User: How can a nanobody grip a site made largely of loops, where exposed backbone and charged side chains lie among a few hydrophobic ones? The target is a molybdopterin-guanine dinucleotide biosynthesis protein B (MobB) domain-containing protein from Bacillales.

Target: MDVNLPILQLAGYQNSGKTTAAQILIKRAVKEGFQLGSIKHHGHGGEPDGTRLTKDSHKHLQAGAAVSAVEGNGMLQLSNQKGHWTLDQLIVIYQGLEVDGILVEGYKMAHYSKIVMIGKQEDTLLLSELTNIVAVIRDKTVKIDETSFPVFTREEEEKYSRWFIDFLRG

Starting nanobody: QVQLQESGGGLVQAGGSLRLSCAASGTTGSIHRTGWYRQAPGKEREFVATITRSGSTNYADSVKGRFTISRDNAKNTVYLQMNSLKPEDTAVYYCAVFIRTRRLIEYWGQGTQVTVSS

Folding the sequences together gives this model.
Amino acid sequence: MDVNLPILQLAGYQNSGKTTAAQILIKRAVKEGFQLGSIKHHGHGGEPDGTRLTKDSHKHLQAGAAVSAVEGNGMLQLSNQKGHWTLDQLIVIYQGLEVDGILVEGYKMAHYSKIVMIGKQEDTLLLSELTNIVAVIRDKTVKIDETSFPVFTREEEEKYSRWFIDFLRG
Amino acid sequence: QVQLQESGGGLVQAGGSLRLSCAASGTTGSIHRTGWYRQAPGKEREFVATITRSGSTNYADSVKGRFTISRDNAKNTVYLQMNSLKPEDTAVYYCAVFIRTRRLIEYWGQGTQVTVSS
């Protein structure tokens, strides 16, 4: 797959501050004039909110369409026969959209560049388990040994959002 | 390799209008997005307006309703129409283009001065 846009994951355990960090990064990028796409994994616990719009696309899928789209009021719902979209497929879709880059919340086992969120000391195990770590955002109480990548605290919002703008730039 | 030349700046009375131009040359077919930014003395550069390849636009809150970004593809030129100018709009205005790779590549013009007198 030939990917021609910056991609950054925010990975971490539940309650590690991922959503807050994502909002801070998106707000900074918007302030700087960047247009970001975002992806969040909704886990395997069911369908995302907004399933009302899927009823018409179910009829097309039942008729054999491999993929069905429904658009209304800026809401696009894509459904497929397999019932699953991979992160790589979502990124390919985003390449057809006019975004400057993609921020991905979750998908921690994927292989894109990632910030790892460390909320408590035991979460540091992620630093040995995950690949392509380019930065860490930690709770101030967590100790992290010397690393090859920058380490920020959650309170250092200006610093890590500036780093993110630099990450987007070539 | 994109070169940008801004023009159209100058001195204008408050309430007046100016139209800035950003002419692009070189390998312009790869441009993903063009934007206008400005920098007042002693301040950080700030976003003003942007236009995408398909013509979708976005504006900073401080200029919405007063500024309009547009494009002439035949001339490889992007414009910023600035109406209802205020002294607070005084700045050097820069054009920038963004090329999408694994990271964004930026090309910037040299800037054009806009001065709005009260």
């Amino acid at each position: 797959m030939d990917v021609n846009l910056p991609i950054l994951q925010l990975a971490g355990y539940q309650n590690s501050g991922k959503t807050t960090a994502a909002q801070i990064l998106i707000k900074r990028a918007v302030k700087e004039g960047f247009q970001l796409g975002s992806i969040k994994h909704h886990g395997h616990g069911g369908e995302p909110d907004g399933t009302r719009l899927t009823k018409d696309s179910h009829k097309h899928l039942q008729a054999g369409a491999a993929v069905s789209a429904v658009e209304g009021n800026g809401m696009l719902q894509l459904s497929n026969q397999k019932g699953h979209w991979t992160l790589d497929q979502l990124i390919v879709i985003y390449q057809g959209l006019e975004v400057d880059g993609i921020l991905v919340e979750g998908y921690k086992m994927a292989h894109y560049s990632k910030i790892v969120m460390i909320g408590k000391q035991e979460d540091t195990l992620l630093l040995s388990e995950l690949t392509n770590i380019v930065a860490v955002i930690r709770d101030k109480t967590v100790k992290i040994d010397e690393t090859s990548f920058p380490v920020f605290t959650r309170e250092e919002e200006e610093k890590y959002s500036r780093w993110f703008i630099d990450f987007l730039r070539g | 390799q994109v070169q940008l030349q801004e023009s159209g700046g100058g001195l204008v009375q408050a309430g007046g209008s100016l139209r800035l131009s950003c002419a692009a040359s070189g390998t312009t077919g790869s441009i993903h997005r063009t934007g206008w930014y400005r920098q007042a003395p002693g301040k950080e550069r700030e976003f003003v307006a942007t236009i995408t390849r398909s013509g979708s636009t976005n504006y900073a809150d401080s200029v919405k309703g007063r500024f309009t970004i547009s494009r002439d593809n035949a001339k490889n030129t992007v414009y910023l129409q600035m109406n209802s100018l205020k002294p607070e709009d005084t700045a050097v205005y820069y054009c920038a283009v963004f090329i999408r790779t694994r990271r964004l590549i930026e090309y910037w013009g040299q800037g054009t001065q806009v001065t709005v007198s009260s």

Model: Polar groups that give up water need new partners, and hydrophobic ones need a matching shape. All structures and binding outcomes here come from computational prediction, not measurement. Numbering is sequential along each chain and follows no antibody scheme.

User: Does the substitution L104I, in CDR3, give better affinity than the starting nanobody has?

Model: No, predicted affinity is about equal. Leucine rests against target F34 and D100, and its backbone hydrogen-bonds to those of L168 and G170. Isoleucine adds packing with target P6 and L168 but drops the G170 bond, while binder R53 loses its backbone bond to target E98. Gains and losses may cancel, and the start remains the working design.

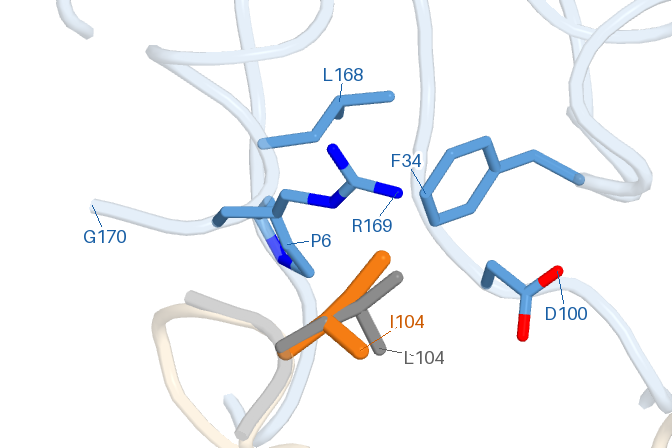
L104I is shown with the old side chain gray, the new one orange, and target residues including P6, F34, D100 and L168 blue. Dashes in these pictures mark polar contacts in a single prediction; the text counts only contacts that most of the models share.

User: Can the R33T variant, altered in CDR1, out-bind the working design?

Model: No, it is predicted to fall far short. Arginine forms a salt bridge with target D100 and a hydrogen bond to the backbone of target G33. The variant has no reliable modelled placement, so its contacts are unknown, but short, neutral threonine probably cannot do both jobs. R33 stays.

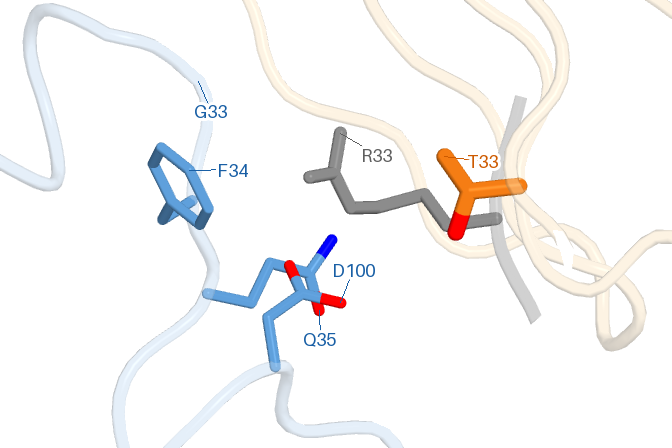
R33T is shown beside target G33, F34, Q35 and D100.

User: Is the version with R100H in CDR3 a better binder?

Model: No, it is modelled as a poorer one. Arginine lies against target L5 and hydrogen-bonds to the backbone at N4, Q95, L97 and V99. Histidine keeps the L5 contact and both touches and bonds to target D100, but loses that backbone network. Binder H32 also loses its bond to target D100, T101 its bond to L5, and R103 its contact with G170. Arginine, whose long reach and multiple donors seem to suit these scattered carbonyls, is kept.

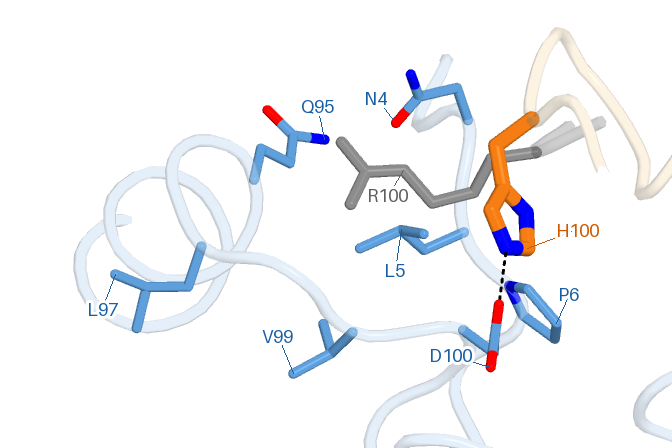
R100H is shown among target N4, L5, Q95, L97, V99 and D100.

User: True or false: S54R+R100P binds about as well as the working design.

Model: False; it is predicted to bind far worse, with no dependable arrangement of the complex. In CDR2, S54 hydrogen-bonds to target E98 through both backbone and side chain, and arginine might crowd that spot. Proline cannot replace R100's bonds to the target backbone and may distort CDR3. This step cannot separate the two effects, and neither substitution is kept.

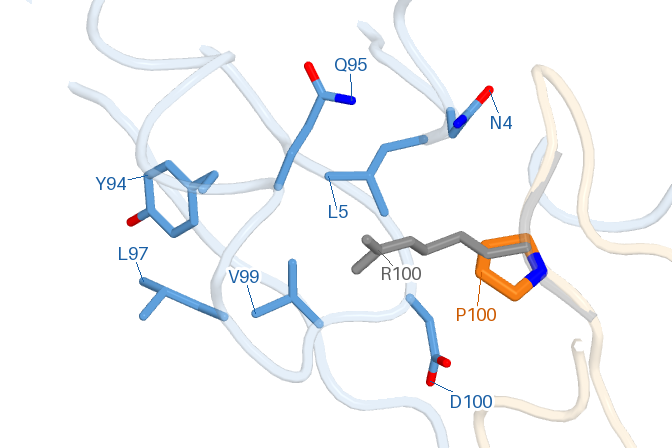
R100P is shown near target N4, L5, Q95, L97 and V99.

User: Where does T101G, in CDR3, land relative to the working design?

Model: Above it, in the predictions. Both threonine and glycine make a backbone hydrogen bond with target L5, so the contacts do not explain the gain. Perhaps removing the side chain lets the loop settle with less strain. G101 joins the working design.

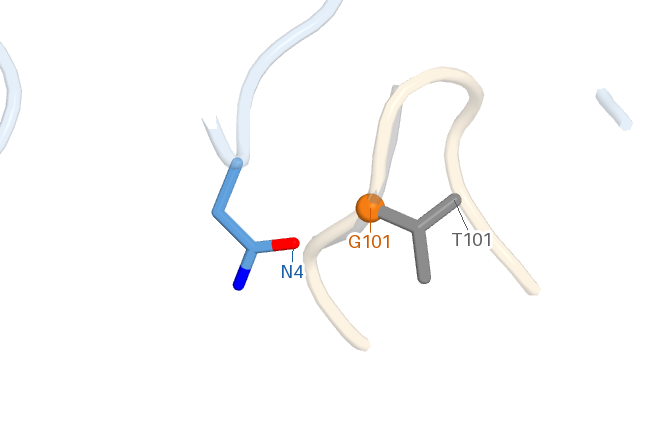
T101G is shown next to target N4.

User: Would I105T be expected to raise or lower binding?

Model: Neither; predicted binding is about unchanged. At this CDR3 position, neither residue keeps a lasting contact with the target. Binder H32 picks up packing against target V99 without evident benefit, and I105 stays.

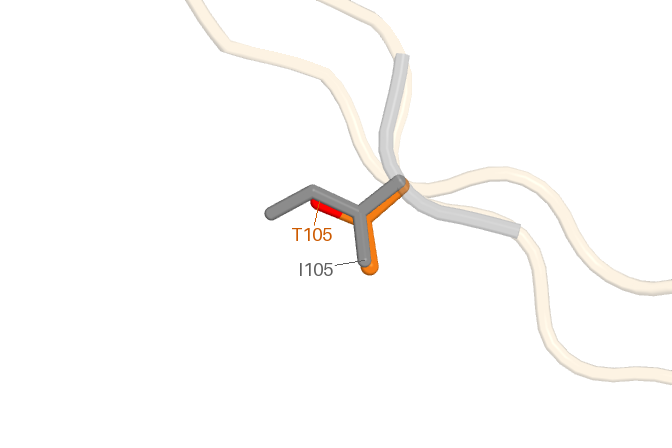
I105T is shown with no target residue close enough to draw.

User: Does L104F improve affinity over the working design?

Model: No, computed affinity is far poorer. Phenylalanine still meets target F34 and D100, but the backbone bonds to L168 and G170 disappear. The bulky ring plausibly holds the loop away from the target's C-terminal end. The substitution is dropped.

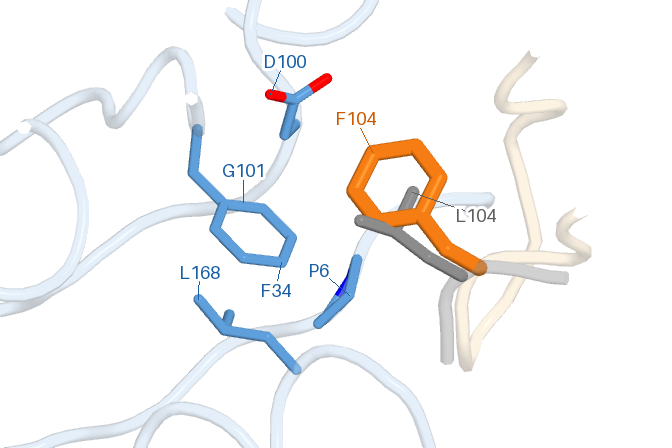
L104F is shown with target P6, F34, D100 and L168.

User: With G101 now in the binder, can L104I out-bind the working design?

Model: Yes, it is predicted to. Isoleucine again adds target P6 and L168 to leucine's packing against F34 and D100, but this time the backbone bonds to both L168 and G170 survive. Binder G101 may give the loop freedom to seat the differently branched side chain, so a tie in one background need not hold in another. I104 is carried forward.

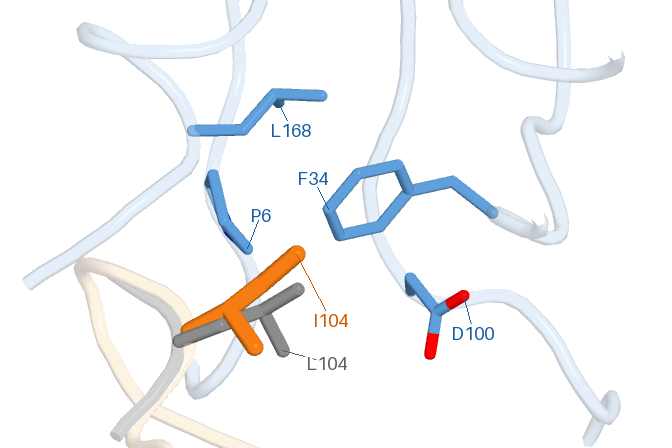
L104I is shown amid target P6, F34, D100 and L168.

User: Is the I104P version a better binder than that?

Model: No, it is a far poorer one in the model. Of isoleucine's contacts, proline retains only target P6. Binder G101 also loses its bond to target L5, and binder R103 its bond to F167 and its packing against R169. Proline has no backbone NH to donate and restricts the chain, which probably unsettles its neighbours. I104 stays.

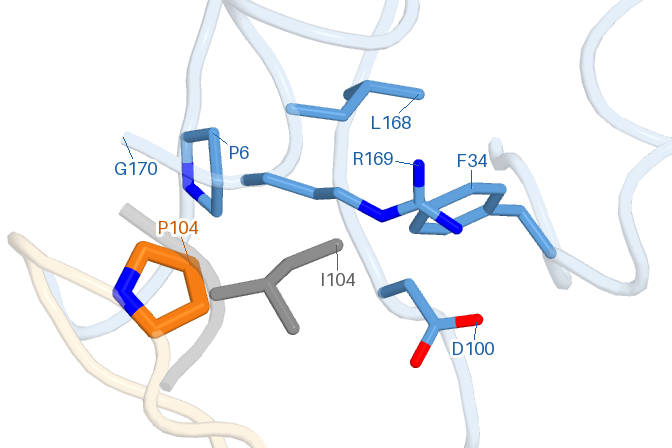
I104P is shown with target P6, F34, D100 and L168 to G170.

User: True or false: E106Q, in CDR3, leaves binding about the same.

Model: False; predicted binding is far worse. Glutamate lies against target R169 and forms a salt bridge with it, whereas glutamine only grazes F34 and R169. A salt bridge from binder E44 to target R162 also goes. Since glutamate and glutamine are similar in size, the missing charge is the likely cause. E106 is retained.

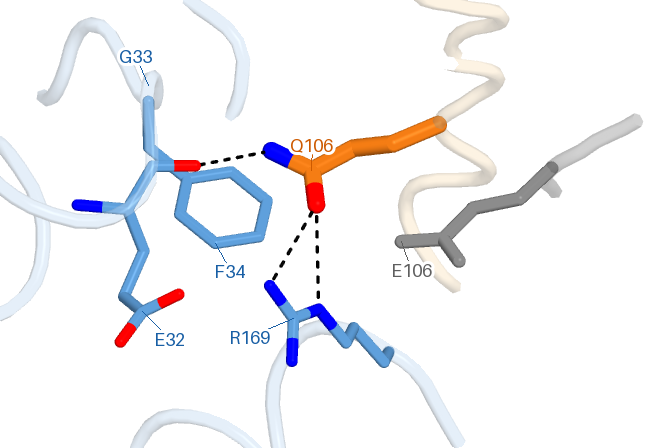
E106Q is shown near target E32, G33, F34 and R169.

User: Where does G101I land against the working design?

Model: Far below it, as computed. Glycine's backbone bonds with target N4 and L5 in the working design, while the variant yields no trustworthy placement. With glycine ahead of threonine and isoleucine faring so badly, this position appears to have little tolerance for bulk. G101 remains.

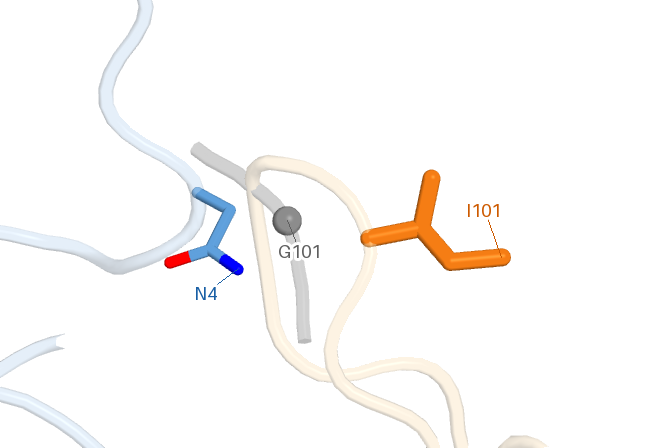
G101I is shown beside target N4.

User: Would N58R+R103K be expected to raise or lower binding?

Model: Raise it, according to the prediction. In CDR2, N58 only brushes target Q35. Arginine hydrogen-bonds to Q35 and to the target backbone at V30, G33 and F34, and also rests on G33. In CDR3, lysine keeps R103's bond to the target F167 backbone and its contacts with R169 and G170, while other packing shifts from F167 to L168. The new R58 network is a tempting explanation, but neither substitution is tested alone. Both enter the working design.

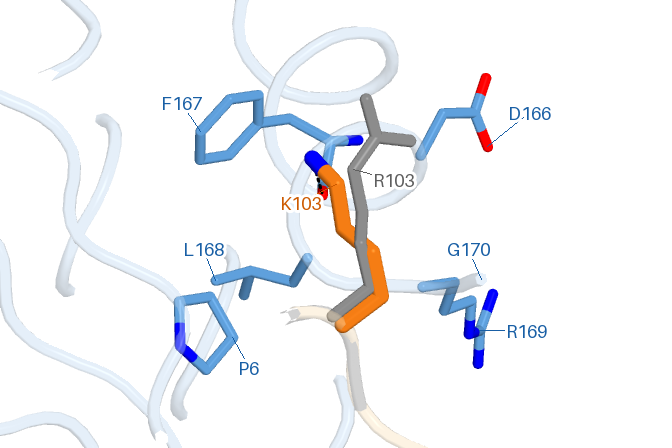
R103K is shown with target P6 and D166 to G170.

User: Does R102N, in CDR3, give better affinity?

Model: No, modelled affinity is about equal. Either residue merely skims target V3 to P6, suggesting that the charge matters little here. Binder H32 gains contact with target V99, but the working design keeps R102.

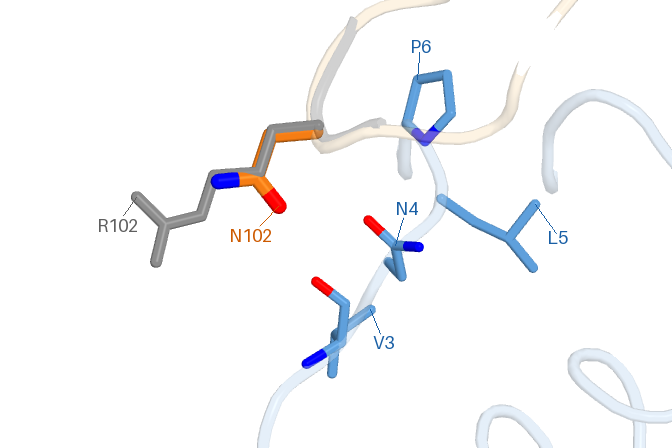
R102N is shown alongside target V3, N4, L5 and P6.

User: Can R102L+I104S out-bind the working design?

Model: No, it is predicted to fall short by a wide margin. Leucine turns a glancing contact into packing against target L5, and binder T52 gains contact with target Q35. Serine, however, loses isoleucine's packing with target P6, F34, D100 and L168, and its backbone bond moves from L168 to R169. Binder K103 also lets go of target F167, R169 and G170. Stripping that hydrophobic contact plausibly does the damage, though this step does not isolate it. Neither substitution is kept.

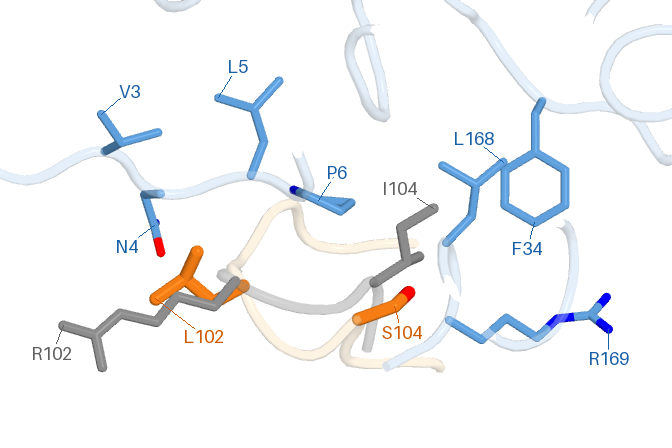
R102L+I104S is shown with target V3 to P6, F34, L168 and R169.

User: Is the K103I version a better binder than the working design?

Model: No, it is expected to be poorer. Isoleucine still touches target R169 and G170 but loses lysine's bond to the F167 backbone and its contact with L168. Binder I104 also loses contact with target P6. Lysine and arginine both make the F167 bond, so a long hydrogen-bond donor seems preferable. K103 stays.

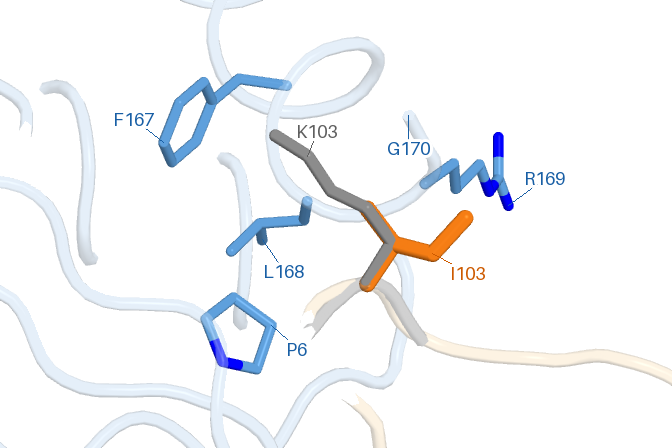
K103I is shown near target P6 and F167 to G170.

User: Which design comes out best overall?

Model: The one carrying N58R+T101G+R103K+L104I. It is predicted to bind far better than the start, and its interface is modelled with confidence.

Final nanobody: QVQLQESGGGLVQAGGSLRLSCAASGTTGSIHRTGWYRQAPGKEREFVATITRSGSTRYADSVKGRFTISRDNAKNTVYLQMNSLKPEDTAVYYCAVFIRGRKIIEYWGQGTQVTVSS

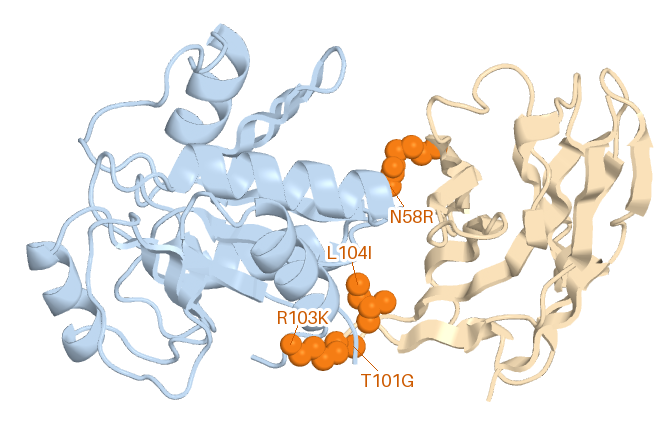
The whole final complex is shown with the target pale blue, the binder pale orange, and side chains that differ from the start as orange spheres.

User: What does this target want from a binder?

Model: The predictions favor long, positively charged donors facing its exposed backbone: binder R100 at target Q95, L97 and V99, and, as a jointly introduced pair, R58 at V30, G33 and F34 and K103 at F167. They also favor opposite charges, with binder R33 against target D100 and binder E106 against target R169. Around these, binder H32, T52 and S54 engage target E98, and framework Y37 and F47 meet target E32, though none of those is tested individually.

Within CDR3, they favor glycine at 101 and, alongside it, isoleucine at 104 to fit among target P6, F34, D100 and L168. Binder positions 102 and 105 tolerate the polar replacements tried. The predictions argue against removing the charge at 33 or 106, swapping the long donors at 100 or 103 for shorter residues, adding bulk at 101, and placing phenylalanine, proline or probably serine at 104.